How can one small protein cover a surface that is part oily and part charged? That is the problem posed by this site on a bacterial multi-ubiquitin domain-containing protein. Its strands display valines and a phenylalanine, with acidic side chains and an arginine-rich loop nearby, so a binder must bury the nonpolar groups while accommodating both kinds of charge.

Target sequence: MNQVDSQSAAAQQVPPAAKPDKHVVTVTVDGQAKEVARGNHLVSEFKASVGVPADYELDQVVDGEFKPLADDATLHIKGGEVFVSHVRRGGSS

The starting design, an 82-residue minibinder: SSEERRRKRKHMRLLQEFALELREIEEKNEVNIRDLSVKLKGNDITIRFKLESPDDDIKKLRRAEDEIYEAFIRFVERFKSQ

Structure prediction before any mutation:
Amino acid sequence: MNQVDSQSAAAQQVPPAAKPDKHVVTVTVDGQAKEVARGNHLVSEFKASVGVPADYELDQVVDGEFKPLADDATLHIKGGEVFVSHVRRGGSS
Amino acid sequence: SSEERRRKRKHMRLLQEFALELREIEEKNEVNIRDLSVKLKGNDITIRFKLESPDDDIKKLRRAEDEIYEAFIRFVERFKSQ
Repeated sequence: MNQVDSQSAAAQQVPPAAKPDKHVVTVTVDGQAKEVARGNHLVSEFKASVGVPADYELDQVVDGEFKPLADDATLHIKGGEVFVSHVRRGGSS
Repeated sequence: SSEERRRKRKHMRLLQEFALELREIEEKNEVNIRDLSVKLKGNDITIRFKLESPDDDIKKLRRAEDEIYEAFIRFVERFKSQ
């Protein structure tokens, strides 16, 4: 267990302008900006990373459509996407 | 193009506000709104959705449906008012 010095390795903080994050993009989830990795995500993992409870449905807003995303689907993030979530109580039983 | 970008941002904000109102309606009435679609075609704005109640309670479904259409009317008015 010798891989725990990530916080104590506080090298000098570089001003934000000198650290481009090319693999991190911004999306909007429930009206709040979230920074996420660019590229493919499993929807269930994406929900966890942006604070959407596992039992909520995540919808992507695209051209006036609210596209429900299945938890086992793959979501491709480019930056600028808009999502909303809402509680989903199970159907029968 | 700068005008088109501003219009798209306004439309997205209105859609987000509408979605958040629907989320409140779900919580208030203990229903689920599923397969929500709002489409813009010509001068028409259409909404499609399914409504479910875990209790199969028609009273909750009818109240939620009424509140959804009221919110949709406000959305349409804001969308068209520029």

All structures and binding outcomes here come from computation, with nothing measured in the lab. Each round mutates the best design so far, initially the starting design, and is compared with it.

## Round 1

What does R34→H/V38→T do to the binder? The predicted effect is negative. The binder's R34 lies against target R88, close to a like charge, while its V38 makes a backbone hydrogen bond with target G64. Histidine should ease the repulsion and threonine keeps the backbone groups, but the variant has no reliable pose to show what goes amiss. Neither mutation is kept.

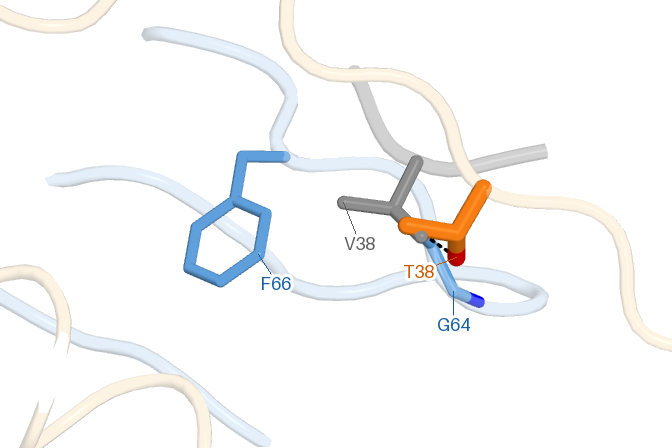
V38→T near target G64 and F66, with the old side chain gray, the new one orange and target residues blue. Throughout, dashed lines are the polar contacts of just the one model drawn; the text goes by what most predictions agree on, which may be fewer bonds.

## Round 2

How does E26→Q/K39→N fare? This variant is expected to be a weaker binder, and is dropped. In the binder, E26 on the first helix hydrogen-bonds to target H86, and K39 on the second strand forms a salt bridge with target E65. The new pose is uncertain, but a short, neutral asparagine cannot supply that salt bridge, which may contribute.

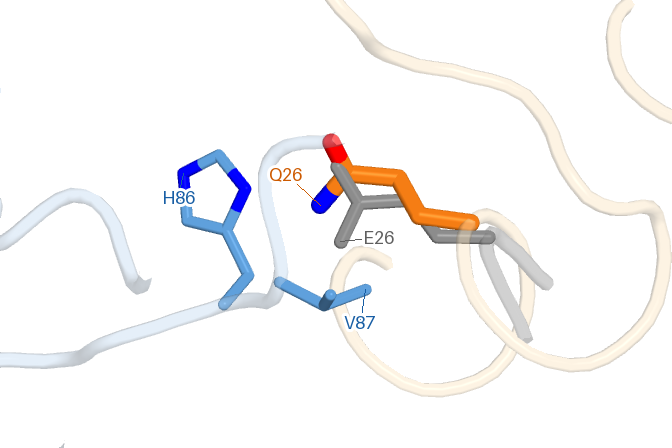
E26→Q near target H86 and V87, with the variant laid onto the earlier design's pose.

## Round 3

What comes of M12→I/D35→E? Weaker binding is predicted, so the pair is set aside. The binder's helical M12 rests on target V61 and V82, while its loop residue D35 has no lasting contact. Isoleucine is shorter and stiffer than methionine and might reach those valines less easily, though no dependable pose emerges to check this.

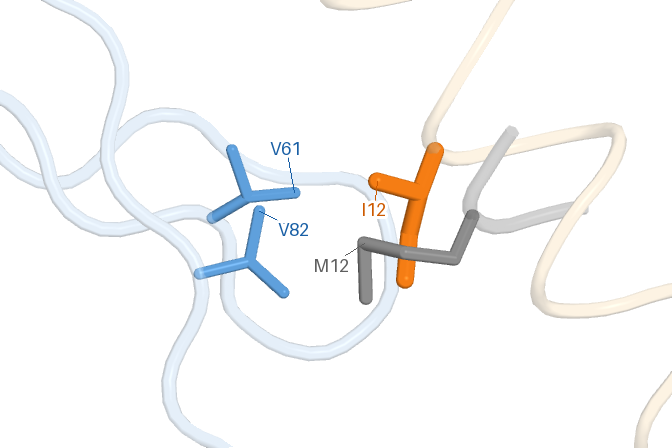
M12→I beside target V61 and V82.

## Round 4

Now consider A19→M/E26→T: which way does it go? The predicted effect is negative, and both are discarded. The binder's small A19 sits against target F66 and V84, where methionine may be too bulky. Threonine may also be too short to replace E26 at target H86. With the placement unresolved, both ideas remain inferences.

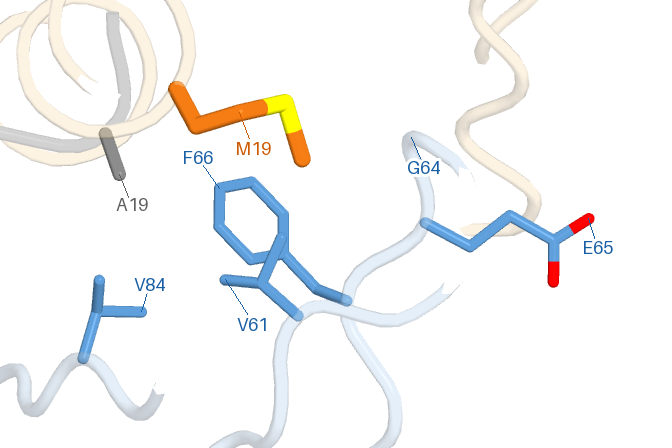
A19→M among target V61, F66 and V84.

## Round 5

What happens with R23→E/D35→F? A weaker binder is expected, and the starting design stays. The binder's helical R23 forms a salt bridge with target D30, so glutamate would put acid beside acid. That is a plausible cost, but the new pose is unreliable, and the phenylalanine added to the binder's loop could matter too.

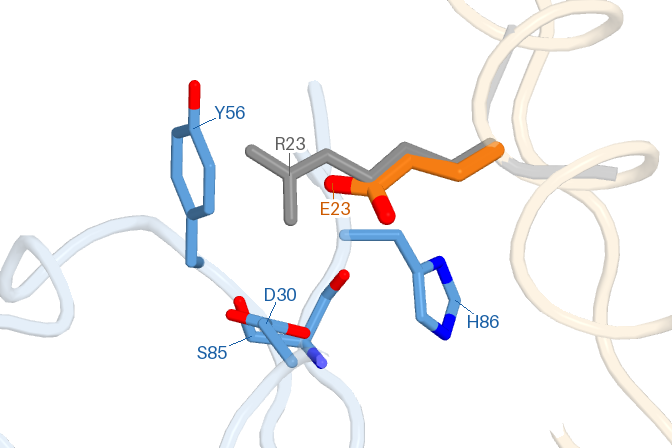
R23→E near target D30, Y56 and H86, with the variant laid onto the earlier design's pose.

## Round 6

Does R34→W/S37→K change the picture? Its predicted effect is negative, so it is not retained. Tryptophan removes the positive charge beside target R88 but introduces a broad, rigid ring. Lysine replaces a binder serine that only grazes target G64 and E65. It could in principle pair with that glutamate, yet no trustworthy complex emerges.

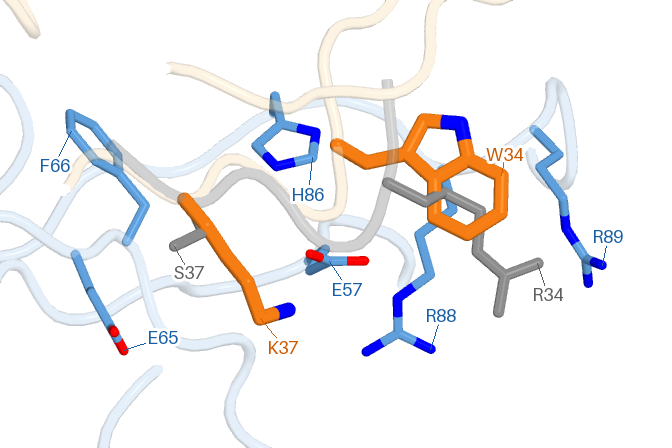
R34→W/S37→K near target E65, F66 and R88.

## Round 7

Where does L15→I/V38→P lead? To an expected weaker binder, which is dropped. The binder's helical L15 lightly brushes target V61, G64 and F66, and its V38 bonds to target G64 through the backbone. Proline has no amide hydrogen and tends to disrupt strands, so it may spoil that pairing, although the new pose is too uncertain to tell.

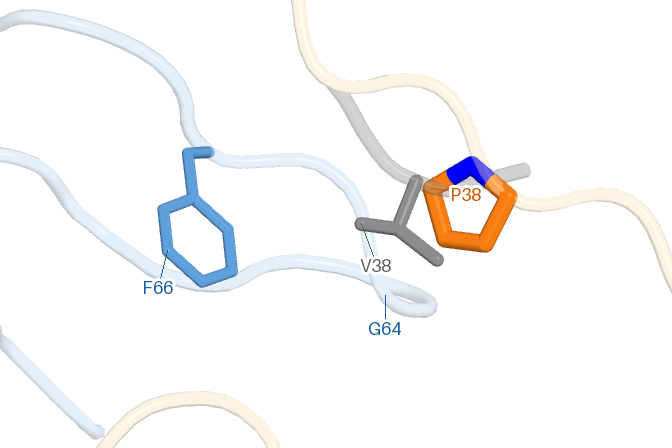
V38→P beside target G64 and F66.

## Round 8

And L15→A/V38→L, at the same positions? The predicted effect is negative, and the starting design remains. Alanine shortens the binder side chain near target V61 and F66. Leucine can still make a backbone bond to target G64, but favors strands less than valine does. No pose is well defined, and because valine is never replaced alone, its importance stays unproven.

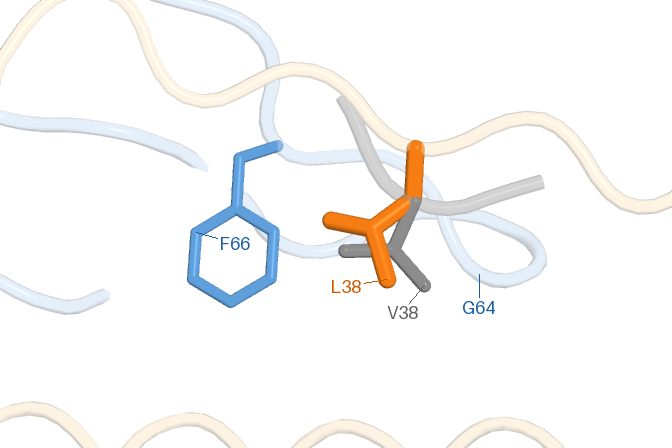
V38→L beside target G64 and F66.

## Round 9

What should we expect of Q16→W/N32→E? A weaker binder, which is not kept. The binder's Q16 lies on target V82, where tryptophan might crowd the helix. Its N32, on the first strand, nestles against target R88 and R89 and hydrogen-bonds to the latter's backbone. Glutamate suits their charge but lacks asparagine's hydrogen-bond donor. The uncertain pose leaves the cause open.

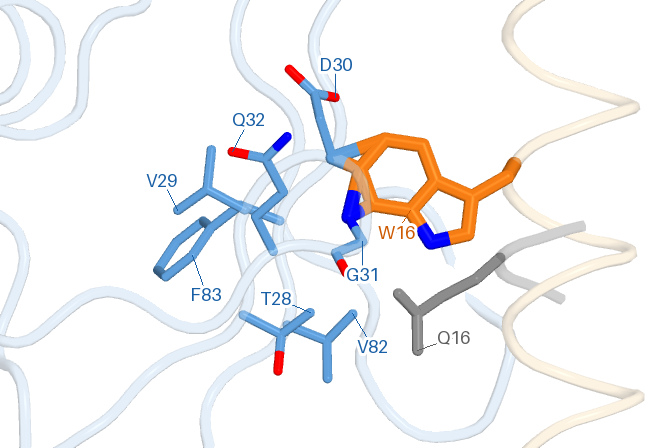
Q16→W near target T28, D30 and V82.

## Round 10

How does R34→L/Y69→L compare? It is expected to be a much stronger binder and becomes the best design so far. The binder's L34 still leans on target R88, now without the like charge, and its K39 gains a salt bridge with target D63. Position 69, on the binder's second helix, has no steady target contact before or after.

Leucine probably suits the hydrocarbon stem of the target's arginine. Removing charge does not guarantee a gain, given the histidine and tryptophan variants, and Y69→L may contribute through the binder's fold.

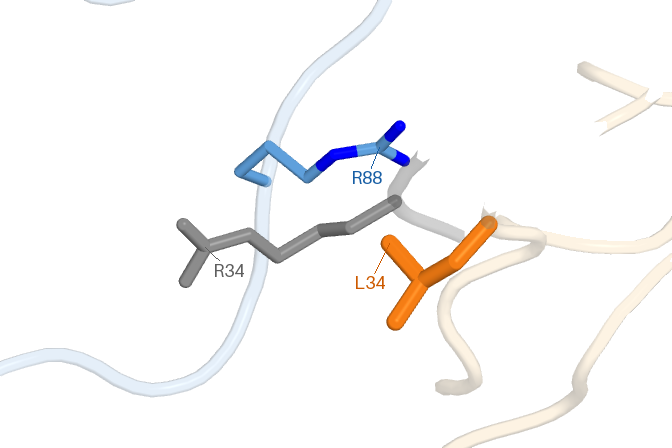
R34→L beside target R88.

## Round 11

What follows from A19→G/S37→H? The predicted effect is strongly negative, so neither is carried forward. Glycine removes the methyl group that the binder's A19 sets against target F66, and it can loosen a helix. Histidine adds bulk where the binder's serine only skims target G64 and E65. Either could matter, and there is no credible pose to distinguish them.

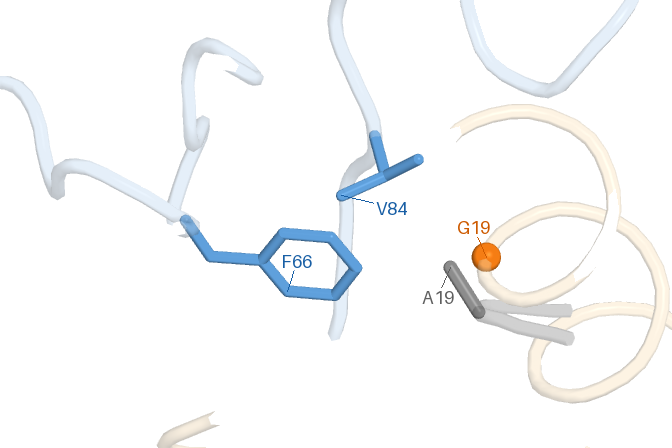
A19→G near target F66 and V84.

## Round 12

What is the result of L34→I/K39→E? A much weaker binder is expected, and the pair is discarded. The binder's K39 forms salt bridges with target D63 and E65, so glutamate would probably turn attraction into repulsion. Isoleucine also reshapes the side chain against target R88. The complex is no longer placed reliably, and the two effects cannot be separated.

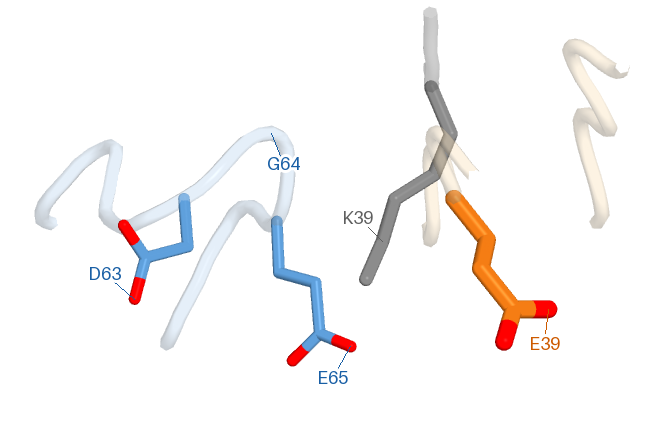
K39→E near target D63, G64 and E65.

## Round 13

How does the design respond to Q16→I/I33→V? The predicted effect is positive, making this the best design so far. The binder's I16 touches target V82 as glutamine did, and its V33 keeps isoleucine's backbone hydrogen bond to target R88. The unchanged contacts do not explain the gain, though a modest nonpolar side chain plausibly matches the target's valine better than an amide does.

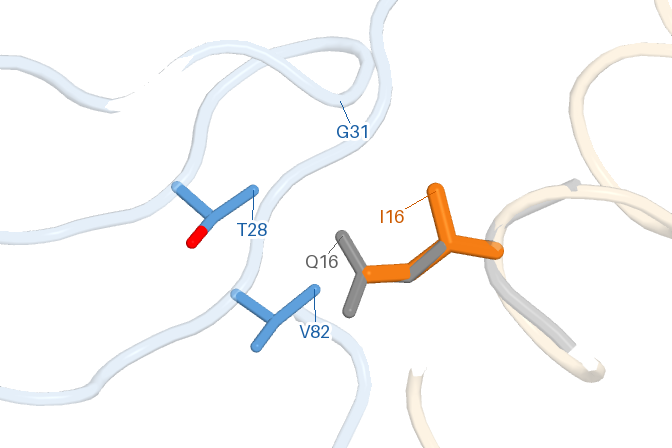
Q16→I near target T28, G31 and V82.

## Round 14

What about E26→R/L40→P? This variant is expected to be a stronger binder and takes over as the best design so far. Like the glutamate before it, the binder's R26 lies against target H86 and hydrogen-bonds to it. However, the glutamate's salt bridge with target R88 disappears, as does the backbone bond from binder V33 to that arginine. Position 40, on the binder's second strand, makes no steady contact either way. These changes offer no clear reason for the gain.

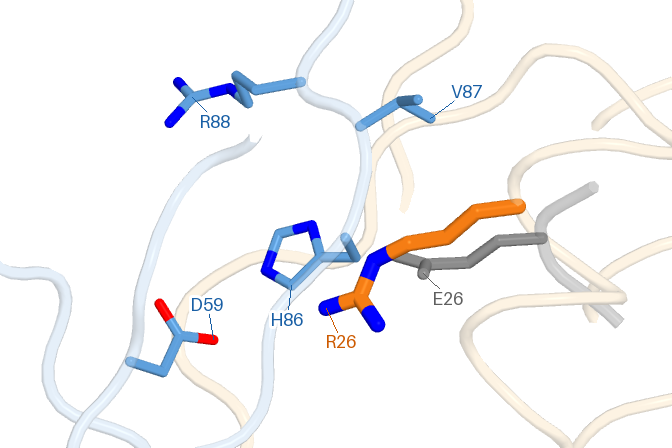
E26→R near target D59, H86 and R88.

## Round 15

Which way does R26→E/L36→A move the prediction? The effect is strongly negative, and both are dropped. The binder's E26 holds target H86 and regains the salt bridge with target R88. Its loop residue A36 keeps leucine's backbone bond and contact with target F66, while its L15 and S37 pick up target V61 and E65.

Added contacts therefore need not mean stronger predicted binding. Alanine probably covers less of the phenylalanine ring, but undoing part of the previous round may also cost something.

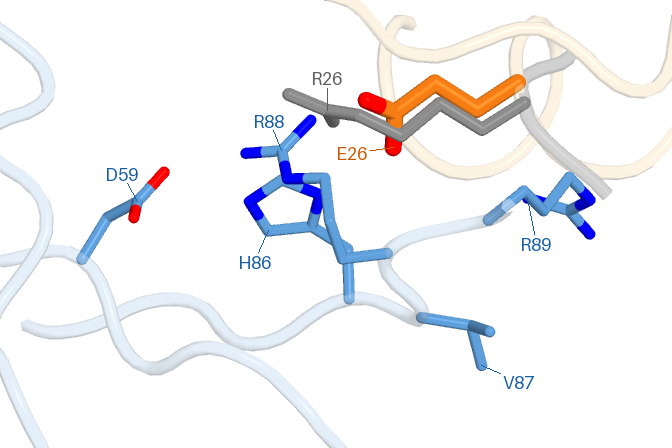
R26→E near target D59, H86 and R88.

## Round 16

How does R26→Q/L36→A turn out? It is expected to be a far weaker binder and is set aside. The binder's Q26 loses the hydrogen bond to target H86, only brushing it and target R89. Binder A36 retains its contacts with target F66, but binder L15 and L34 slip off target F66 and R88, respectively. New contacts from binder S37 to target E65 and binder P54 to target G90 apparently do not compensate. Sharing L36→A with the previous round makes that mutation a suspect, without isolating it.

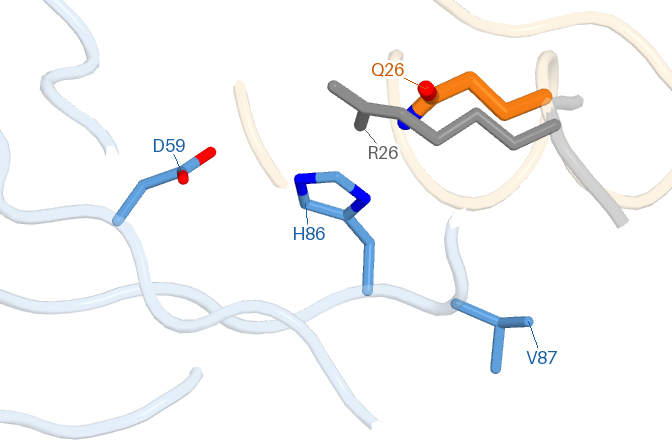
R26→Q near target D59, H86 and V87.

## Round 17

What does R26→Q/N32→D bring? The predicted effect is strongly negative, so it is not adopted. The binder's Q26 leaves target H86 for target V87, bonding to its backbone. Binder D32 stays against target R88 and R89 but loses the hydrogen bond to the R89 backbone, perhaps because aspartate has no side-chain donor.

The changes spread further. Binder R23 trades target H86 for Y56, binder E30 leaves target R89, and binder L36 loses its backbone bond with target F66. Although binder L15 gains target V61 and G64, the shifted interface seems a poorer fit.

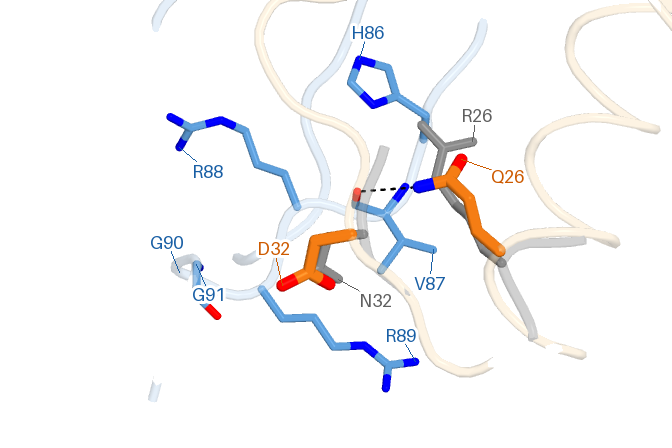
N32→D/R26→Q near target H86, V87, R88 and R89, with the old binder laid onto the new pose.

## What the target wants

The best design overall comes from round 14 and carries Q16→I/E26→R/I33→V/R34→L/L40→P/Y69→L. It has a confidently modelled interface and is expected to be a much stronger binder than the starting design.

Final sequence: SSEERRRKRKHMRLLIEFALELREIREKNEVNVLDLSVKPKGNDITIRFKLESPDDDIKKLRRAEDEILEAFIRFVERFKSQ

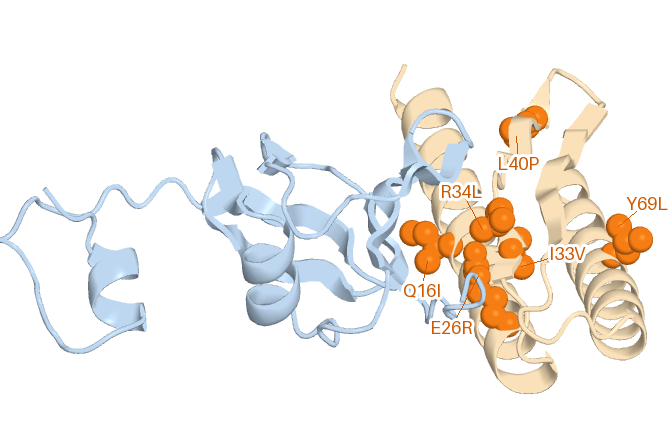
The final complex, with the target pale blue, the binder pale orange and side chains that differ from the start as orange spheres.

Because mutations come in pairs, individual preferences are inferences. On the binder's first helix, the predictions favor nonpolar side chains: M12 and I16 on target V82, L15 on target F66, and a small A19 against target F66 and V84. Further along, they favor long polar ones, with binder R23 pairing with target D30 and binder R26 hydrogen-bonding to target H86.

Along the binder's strands and connecting loop, they favor an amide at 32 for the target's R89 backbone, leucine at 34 against target R88, and a positive charge at 39 for target E65. Binder L36 and V38 supply backbone bonds to target F66 and G64, with the leucine also covering the ring.

The predictions argue against acids at binder positions 23, 32 and 39, large side chains at 16 and 19, glycine at 19, glutamine at 26, alanine at 36 and proline at 38.